The target is a GCN5-related N-acetyltransferase from Alphaproteobacteria.

Target sequence: MTSLLQPYSFGSETFITPWTDPVLPSPLLSLVADGVTEGYEWVGDFPTCWRERPFLDAGEGLFVAWAKEQDGGIPLGMACLSADPHVADPDTGRLRYIYIHPNGRNRRLAERLLQACLARARPRWRRLRLHTVNPLAARLYERYGFRPITGEARATHALDLGRR

Starting binder: MREEALERLREYLEERFADDPEGREQARDFLHVVEQAVRRKPGKSLAEILERVFDQFAEFGYGEKVAAHRDRLFELVRDA

This is the structural model for those sequences.
Amino acid sequence: MTSLLQPYSFGSETFITPWTDPVLPSPLLSLVADGVTEGYEWVGDFPTCWRERPFLDAGEGLFVAWAKEQDGGIPLGMACLSADPHVADPDTGRLRYIYIHPNGRNRRLAERLLQACLARARPRWRRLRLHTVNPLAARLYERYGFRPITGEARATHALDLGRR
Amino acid sequence: MREEALERLREYLEERFADDPEGREQARDFLHVVEQAVRRKPGKSLAEILERVFDQFAEFGYGEKVAAHRDRLFELVRDA
Repeated sequence: MTSLLQPYSFGSETFITPWTDPVLPSPLLSLVADGVTEGYEWVGDFPTCWRERPFLDAGEGLFVAWAKEQDGGIPLGMACLSADPHVADPDTGRLRYIYIHPNGRNRRLAERLLQACLARARPRWRRLRLHTVNPLAARLYERYGFRPITGEARATHALDLGRR
Repeated sequence: MREEALERLREYLEERFADDPEGREQARDFLHVVEQAVRRKPGKSLAEILERVFDQFAEFGYGEKVAAHRDRLFELVRDA
């Protein structure tokens, strides 16, 4: 009786997967909408960018963090890795559209999504760029080797991944 | 009003972490994020802003020393 009454635990059953279908799942679109409502207006551009060109080329990716539920997964966060559209260098990628839903807090999902992106990026990109004005996020990125930069369009940090 | 509350936060954190370099670094980042949010979201209360900032602390696995004072920091901004 008591085991059937215990609520589902999001923390112990969260998992991260790449999304490889050009069509975005409806629950992920709801996550994006919640992000816009929370005040992260920039995340609202993601579905249009994906629809125009899904991030499915070599070294690109969309990673989604899911909470397991009895009837399927609920998205708790996302992160994207793509070619950097703001530079001409074909060996520079970009970490984009990182969003963690409030229901995904205290699960270290930003770090786990970053780790998935870096693992995908290392064999393909010589360099990654990103933009953040959030010093807490900047501290996380710096722990993984990103360094602040100046004088580059639409980027605040970069990570050198070395020669492939 | 919001400026007075922000000063109360700064004074509390500076006193609390006067002899703790790691705590001072976390406090500086905390105040920076709060001040940025205040400038960007003039219609939000400081309590709403702090709630979101603490969510960010937890999400990025950073700022445990400041987060340990969460309740007191909310008290300092209750009327703003």

All structures and binding effects here are computed, not measured, and could be mistaken.

Problem: Binder residue F57, in helix 3, has no reliable contacts because the starting design has no dependable pose. Does F57Y improve predicted recognition of the target?

Solution: No, predicted recognition worsens. The pose stays uncertain, so contacts cannot explain the cost of the added hydroxyl. The starting design remains the reference.

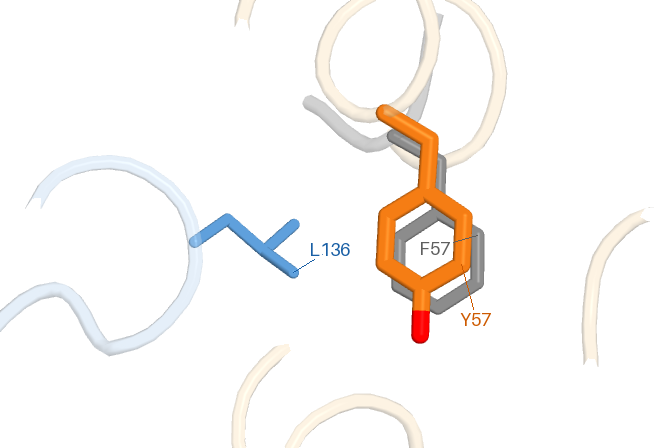
F57Y near target L136, with the old side chain gray, the new one orange and target residues blue. The close-ups each come from a single predicted structure, whose polar contacts are dashed; the text goes by what most predictions agree on, which may be fewer bonds.

Problem: The partners of binder F60, in the same helix, are equally uncertain. Would F60W be considered an affinity-maturing mutation?

Solution: No, it erodes predicted affinity. The larger ring brings no dependable pose, leaving the cause unclear.

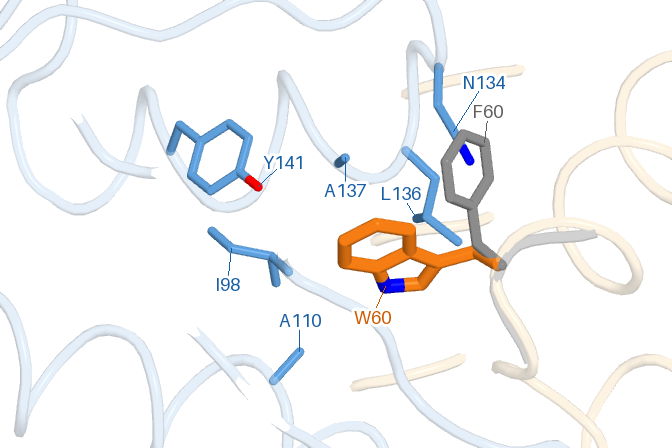
F60W among target A110, L136 and A137, with the old binder laid onto the new pose.

Problem: Binder Q56, also in helix 3, has no established partner. What happens to modelled binding in the Q56N candidate?

Solution: It likely goes down. The amide has less reach, but without a trustworthy pose no lost contact can be identified.

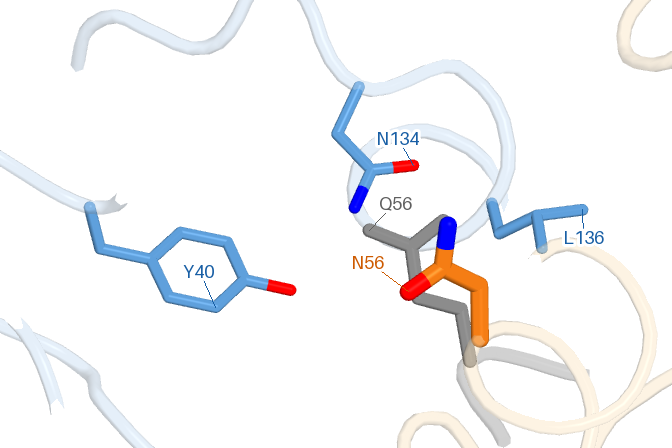
Q56N near target Y40, N134 and L136.

Problem: Binder E59, in helix 3, likewise lacks reliable contacts. True or false: compared with the reference, E59D changes predicted binding very little.

Solution: False; predicted binding improves, and a credible pose emerges. D59 packs against target R105 and hydrogen-bonds to the backbone of target N106. The shorter side chain may hold its carboxylate at a suitable distance from this loop. This candidate becomes the reference.

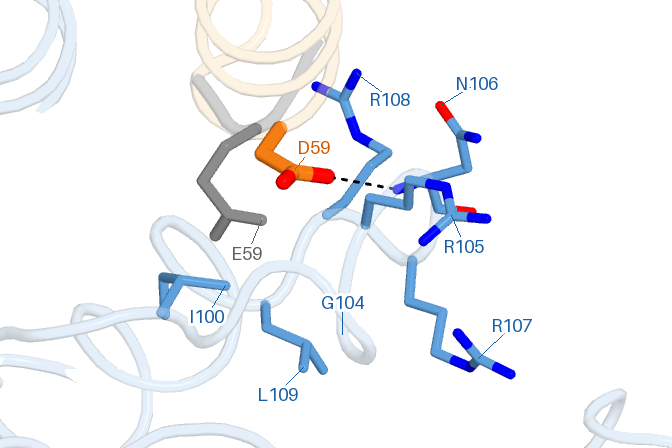
E59D beside target R105, N106 and R107.

Problem: In the new reference, binder F57 rests against target L136. Is the F57M version predicted to be a better binder?

Solution: Yes, it is the better binder in the model. M57 touches the same leucine, so the contacts alone do not explain the gain, though a flexible hydrophobic chain may fit better than a rigid ring. F57M joins E59D in the reference.

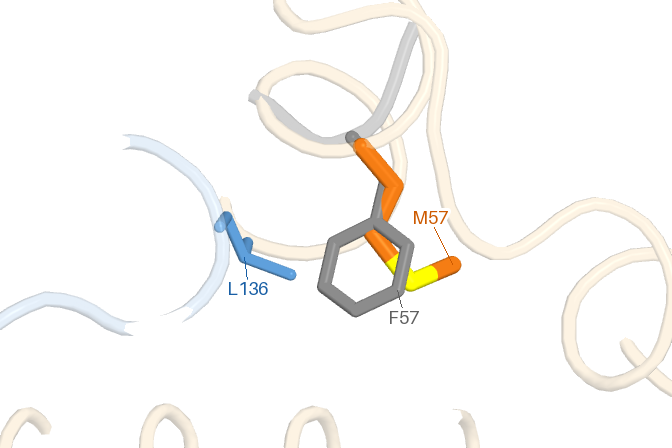
F57M next to target L136.

Problem: Binder F60 now packs against target A110, L136, A137 and L140, and its backbone hydrogen-bonds to target R143. Does F60Q improve predicted recognition?

Solution: No, predicted recognition worsens sharply. Q60 keeps the backbone bond but packs only against L136. Binder Q56 trades its hydrogen bond to target Y40 for contact with L136, and binder G61 loses its backbone bond to R143. A polar amide probably fills this hydrophobic patch poorly.

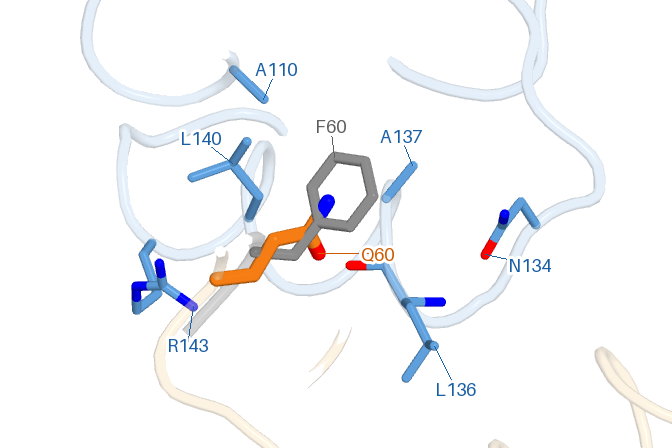
F60Q among target A110, L136, A137, L140 and R143.

Problem: Binder Q36, in helix 2, hydrogen-bonds to the backbone of target V133. Would Q36W count as affinity-maturing?

Solution: No, predicted affinity stays about flat. W36 packs against target Y40 instead, while binder R40 gains a salt bridge to target E41 and loses contact with target G39. These exchanges may roughly cancel. The reference keeps Q36.

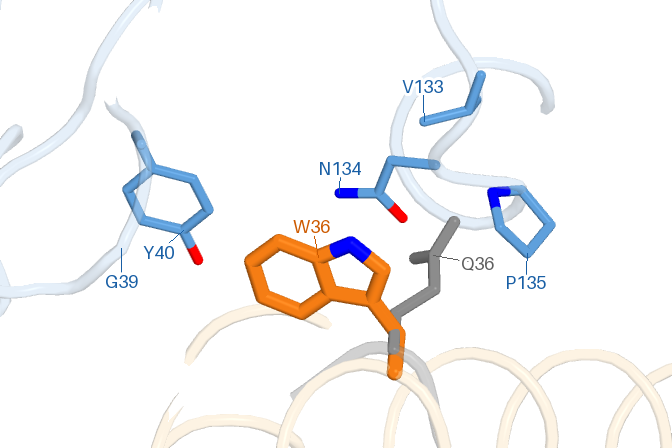
Q36W near target G39, Y40 and V133.

Problem: Binder D55, in helix 3, packs against target R105 and forms a salt bridge with it. What happens to modelled binding with D55R?

Solution: It likely goes down. R55 finds no steady partner, and the pose shifts. Binder E25 moves its salt bridge from target R139 to R143, while binder D29 and H32 lose contact with target P135. Replacing an acid with a positive charge probably turns attraction to R105 into repulsion.

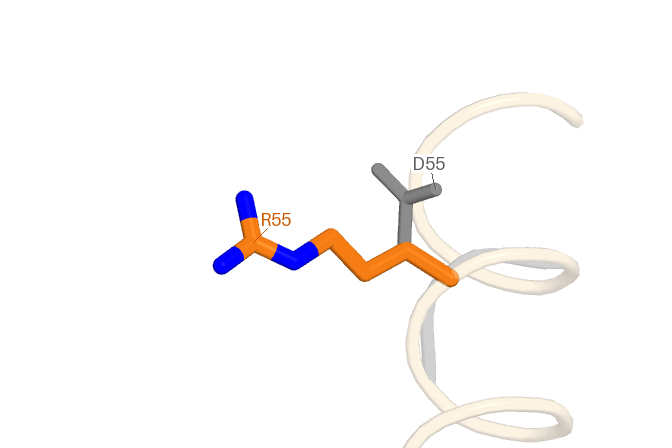
D55R, with the old binder laid onto the new pose and no target residue close enough to draw.

Problem: The reference still pairs binder D55 with target R105. True or false: D55Y changes predicted binding very little.

Solution: False; predicted binding deteriorates. Y55 packs against target P102 and R105 but forms no salt bridge, and binder R52 shifts from P102 toward target Y40. Both mutations at 55 suggest that the negative charge matters, and extra packing does not appear to replace it.

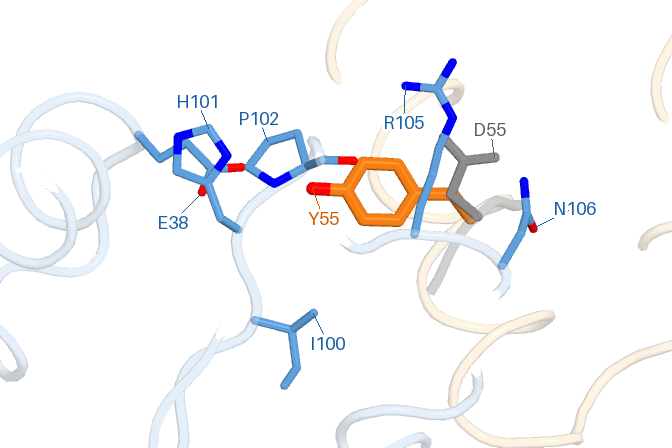
D55Y beside target P102 and R105.

Problem: Binder Q56 hydrogen-bonds to target Y40. Is the Q56V candidate expected to bind better than the reference?

Solution: No, it is predicted to be a far poorer binder. V56 touches target L136, but its side chain cannot hydrogen-bond. Since asparagine also fared worse, albeit without a reliable pose, both reach and polarity may count here. Valine is also less favorable in a helix.

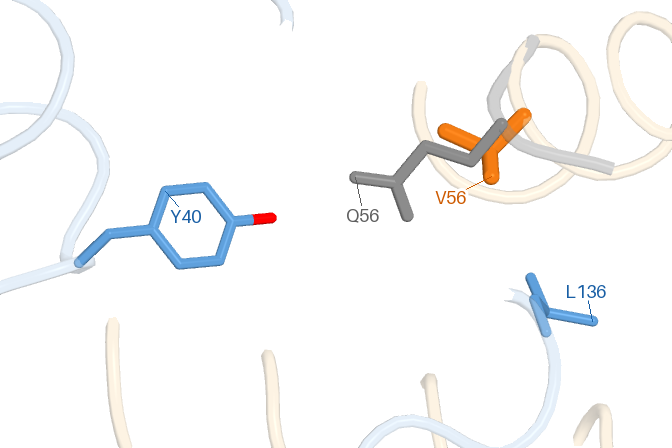
Q56V near target Y40 and L136.

Problem: Binder R52, in helix 3, forms a salt bridge with target E38, hydrogen-bonds to the backbone of target I100 and packs against target P102. Does R52H improve predicted recognition?

Solution: No, predicted recognition worsens. H52 only grazes E38. Binder D55, Q56 and D59 gain hydrogen bonds to target N106, N134 and the R107 backbone, respectively, apparently without compensating. Histidine is probably too short and too weakly charged to stand in for arginine.

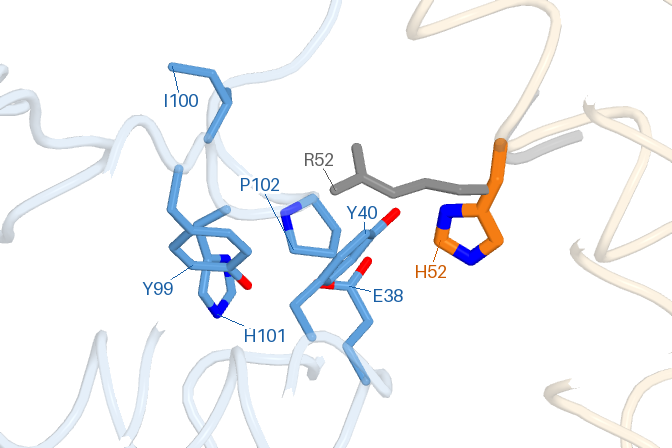
R52H near target E38, I100 and P102.

Problem: Binder R52 still links target E38, I100 and P102 in the reference. Would R52Y be an affinity-maturing mutation?

Solution: No, it erodes predicted affinity. Y52 hydrogen-bonds to target Y40, and binder Q56 gains a bond to target N134, but the arginine's contacts vanish and binder K41 stops packing against E38. As with histidine, losing a long, positive side chain is the likely cost.

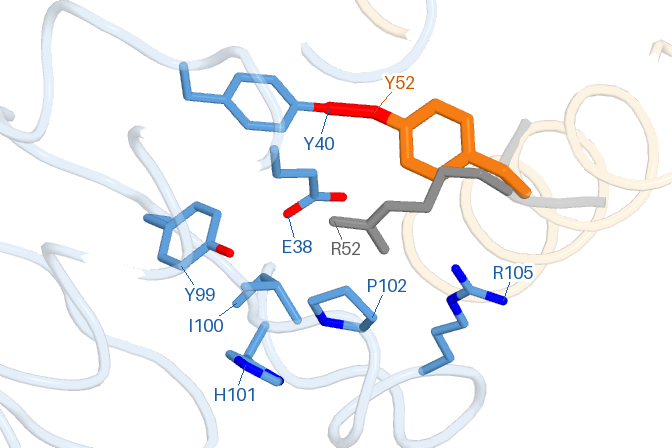
R52Y near target E38, Y40, I100 and P102.

Problem: Binder D59 hydrogen-bonds to the backbone of target N106. What happens to modelled binding with D59S?

Solution: It likely goes down a long way. S59 has no steady contact, binder D55 loses its salt bridge to target R105, and binder R40 leaves target G39. Taken with the original glutamate, this suggests that the arginine-rich loop prefers an acid of aspartate's length.

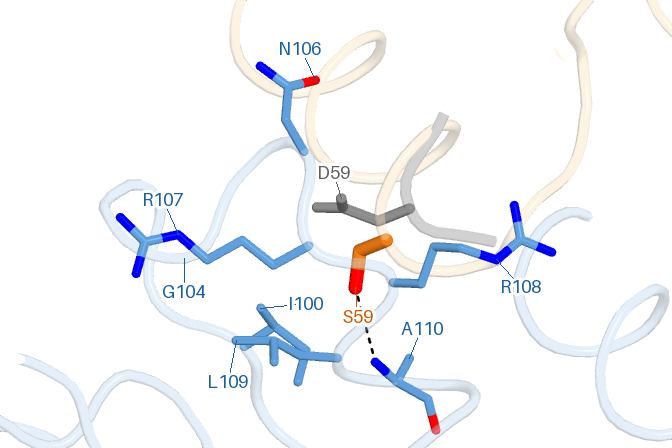
D59S beside target N106, R107 and R108.

Problem: Binder H32, in helix 2, lies against target P135. True or false: H32E changes predicted binding very little.

Solution: False; predicted binding improves. E32 lies against the same proline, so contacts do not explain the difference. Added negative charge may suit this arginine-rich face of the target. H32E enters the reference.

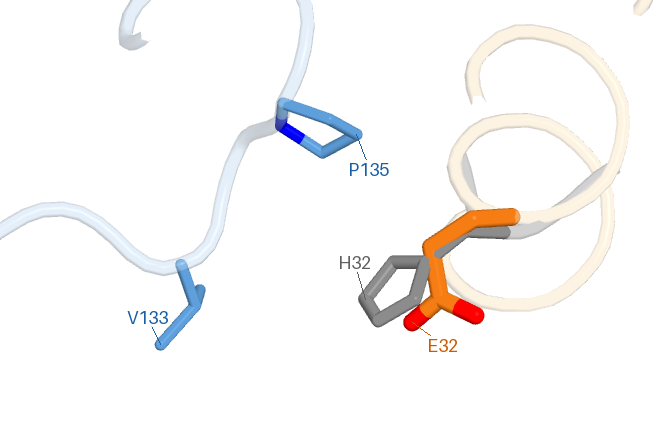
H32E near target V133 and P135.

Problem: Binder D29, in helix 2, packs against target P135 and forms a salt bridge with target R139. Is the D29N version expected to bind better than the reference?

Solution: No, it is a poorer binder in the model. N29 keeps the proline contact but loses the salt bridge. The two side chains have nearly the same shape, which points to charge as the reason.

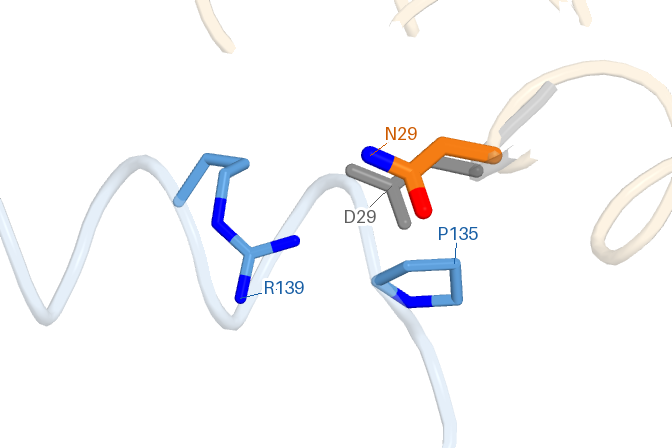
D29N beside target P135 and R139.

The best design overall carries H32E/F57M/E59D. It has a confidently modelled interface and is predicted to bind far better than the starting design.

Final binder: MREEALERLREYLEERFADDPEGREQARDFLEVVEQAVRRKPGKSLAEILERVFDQMADFGYGEKVAAHRDRLFELVRDA

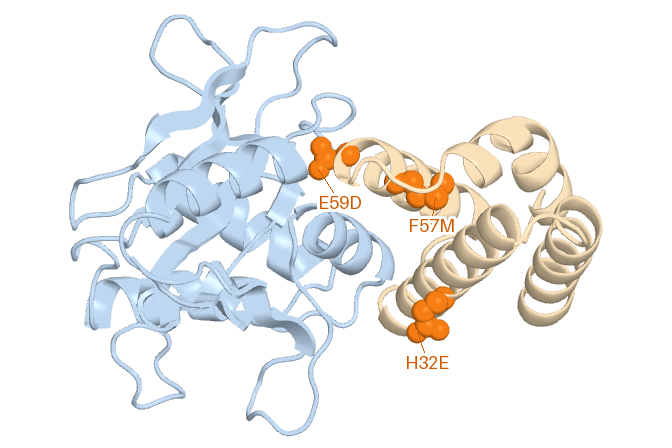
The final complex, with the target pale blue, the binder pale orange and side chains that differ from the start as orange spheres.

The predictions favor a hydrophobic center surrounded by matched charges. At the center, binder F60 covers target A110, L136, A137 and L140, and methionine is preferred at binder 57, against L136. Binder V33 and Y62 also touch that leucine, though neither was varied.

Around this patch, the predictions favor binder acids facing target arginines: D55 with R105, and D29, alongside the untested E25, with R139. They also favor glutamate at binder 32 and aspartate at 59, although D59 shows no steady contact in the final model. Target E38 is best met by binder R52, and target Y40 by the long amide of binder Q56. Binder position 36 accepts either glutamine or tryptophan.

The mutations to avoid, by these predictions, are those that remove or reverse the paired charges, shorten Q56 or put a polar side chain at 60. Glutamine at 60, valine at 56 and serine at 59 carry the largest predicted penalties.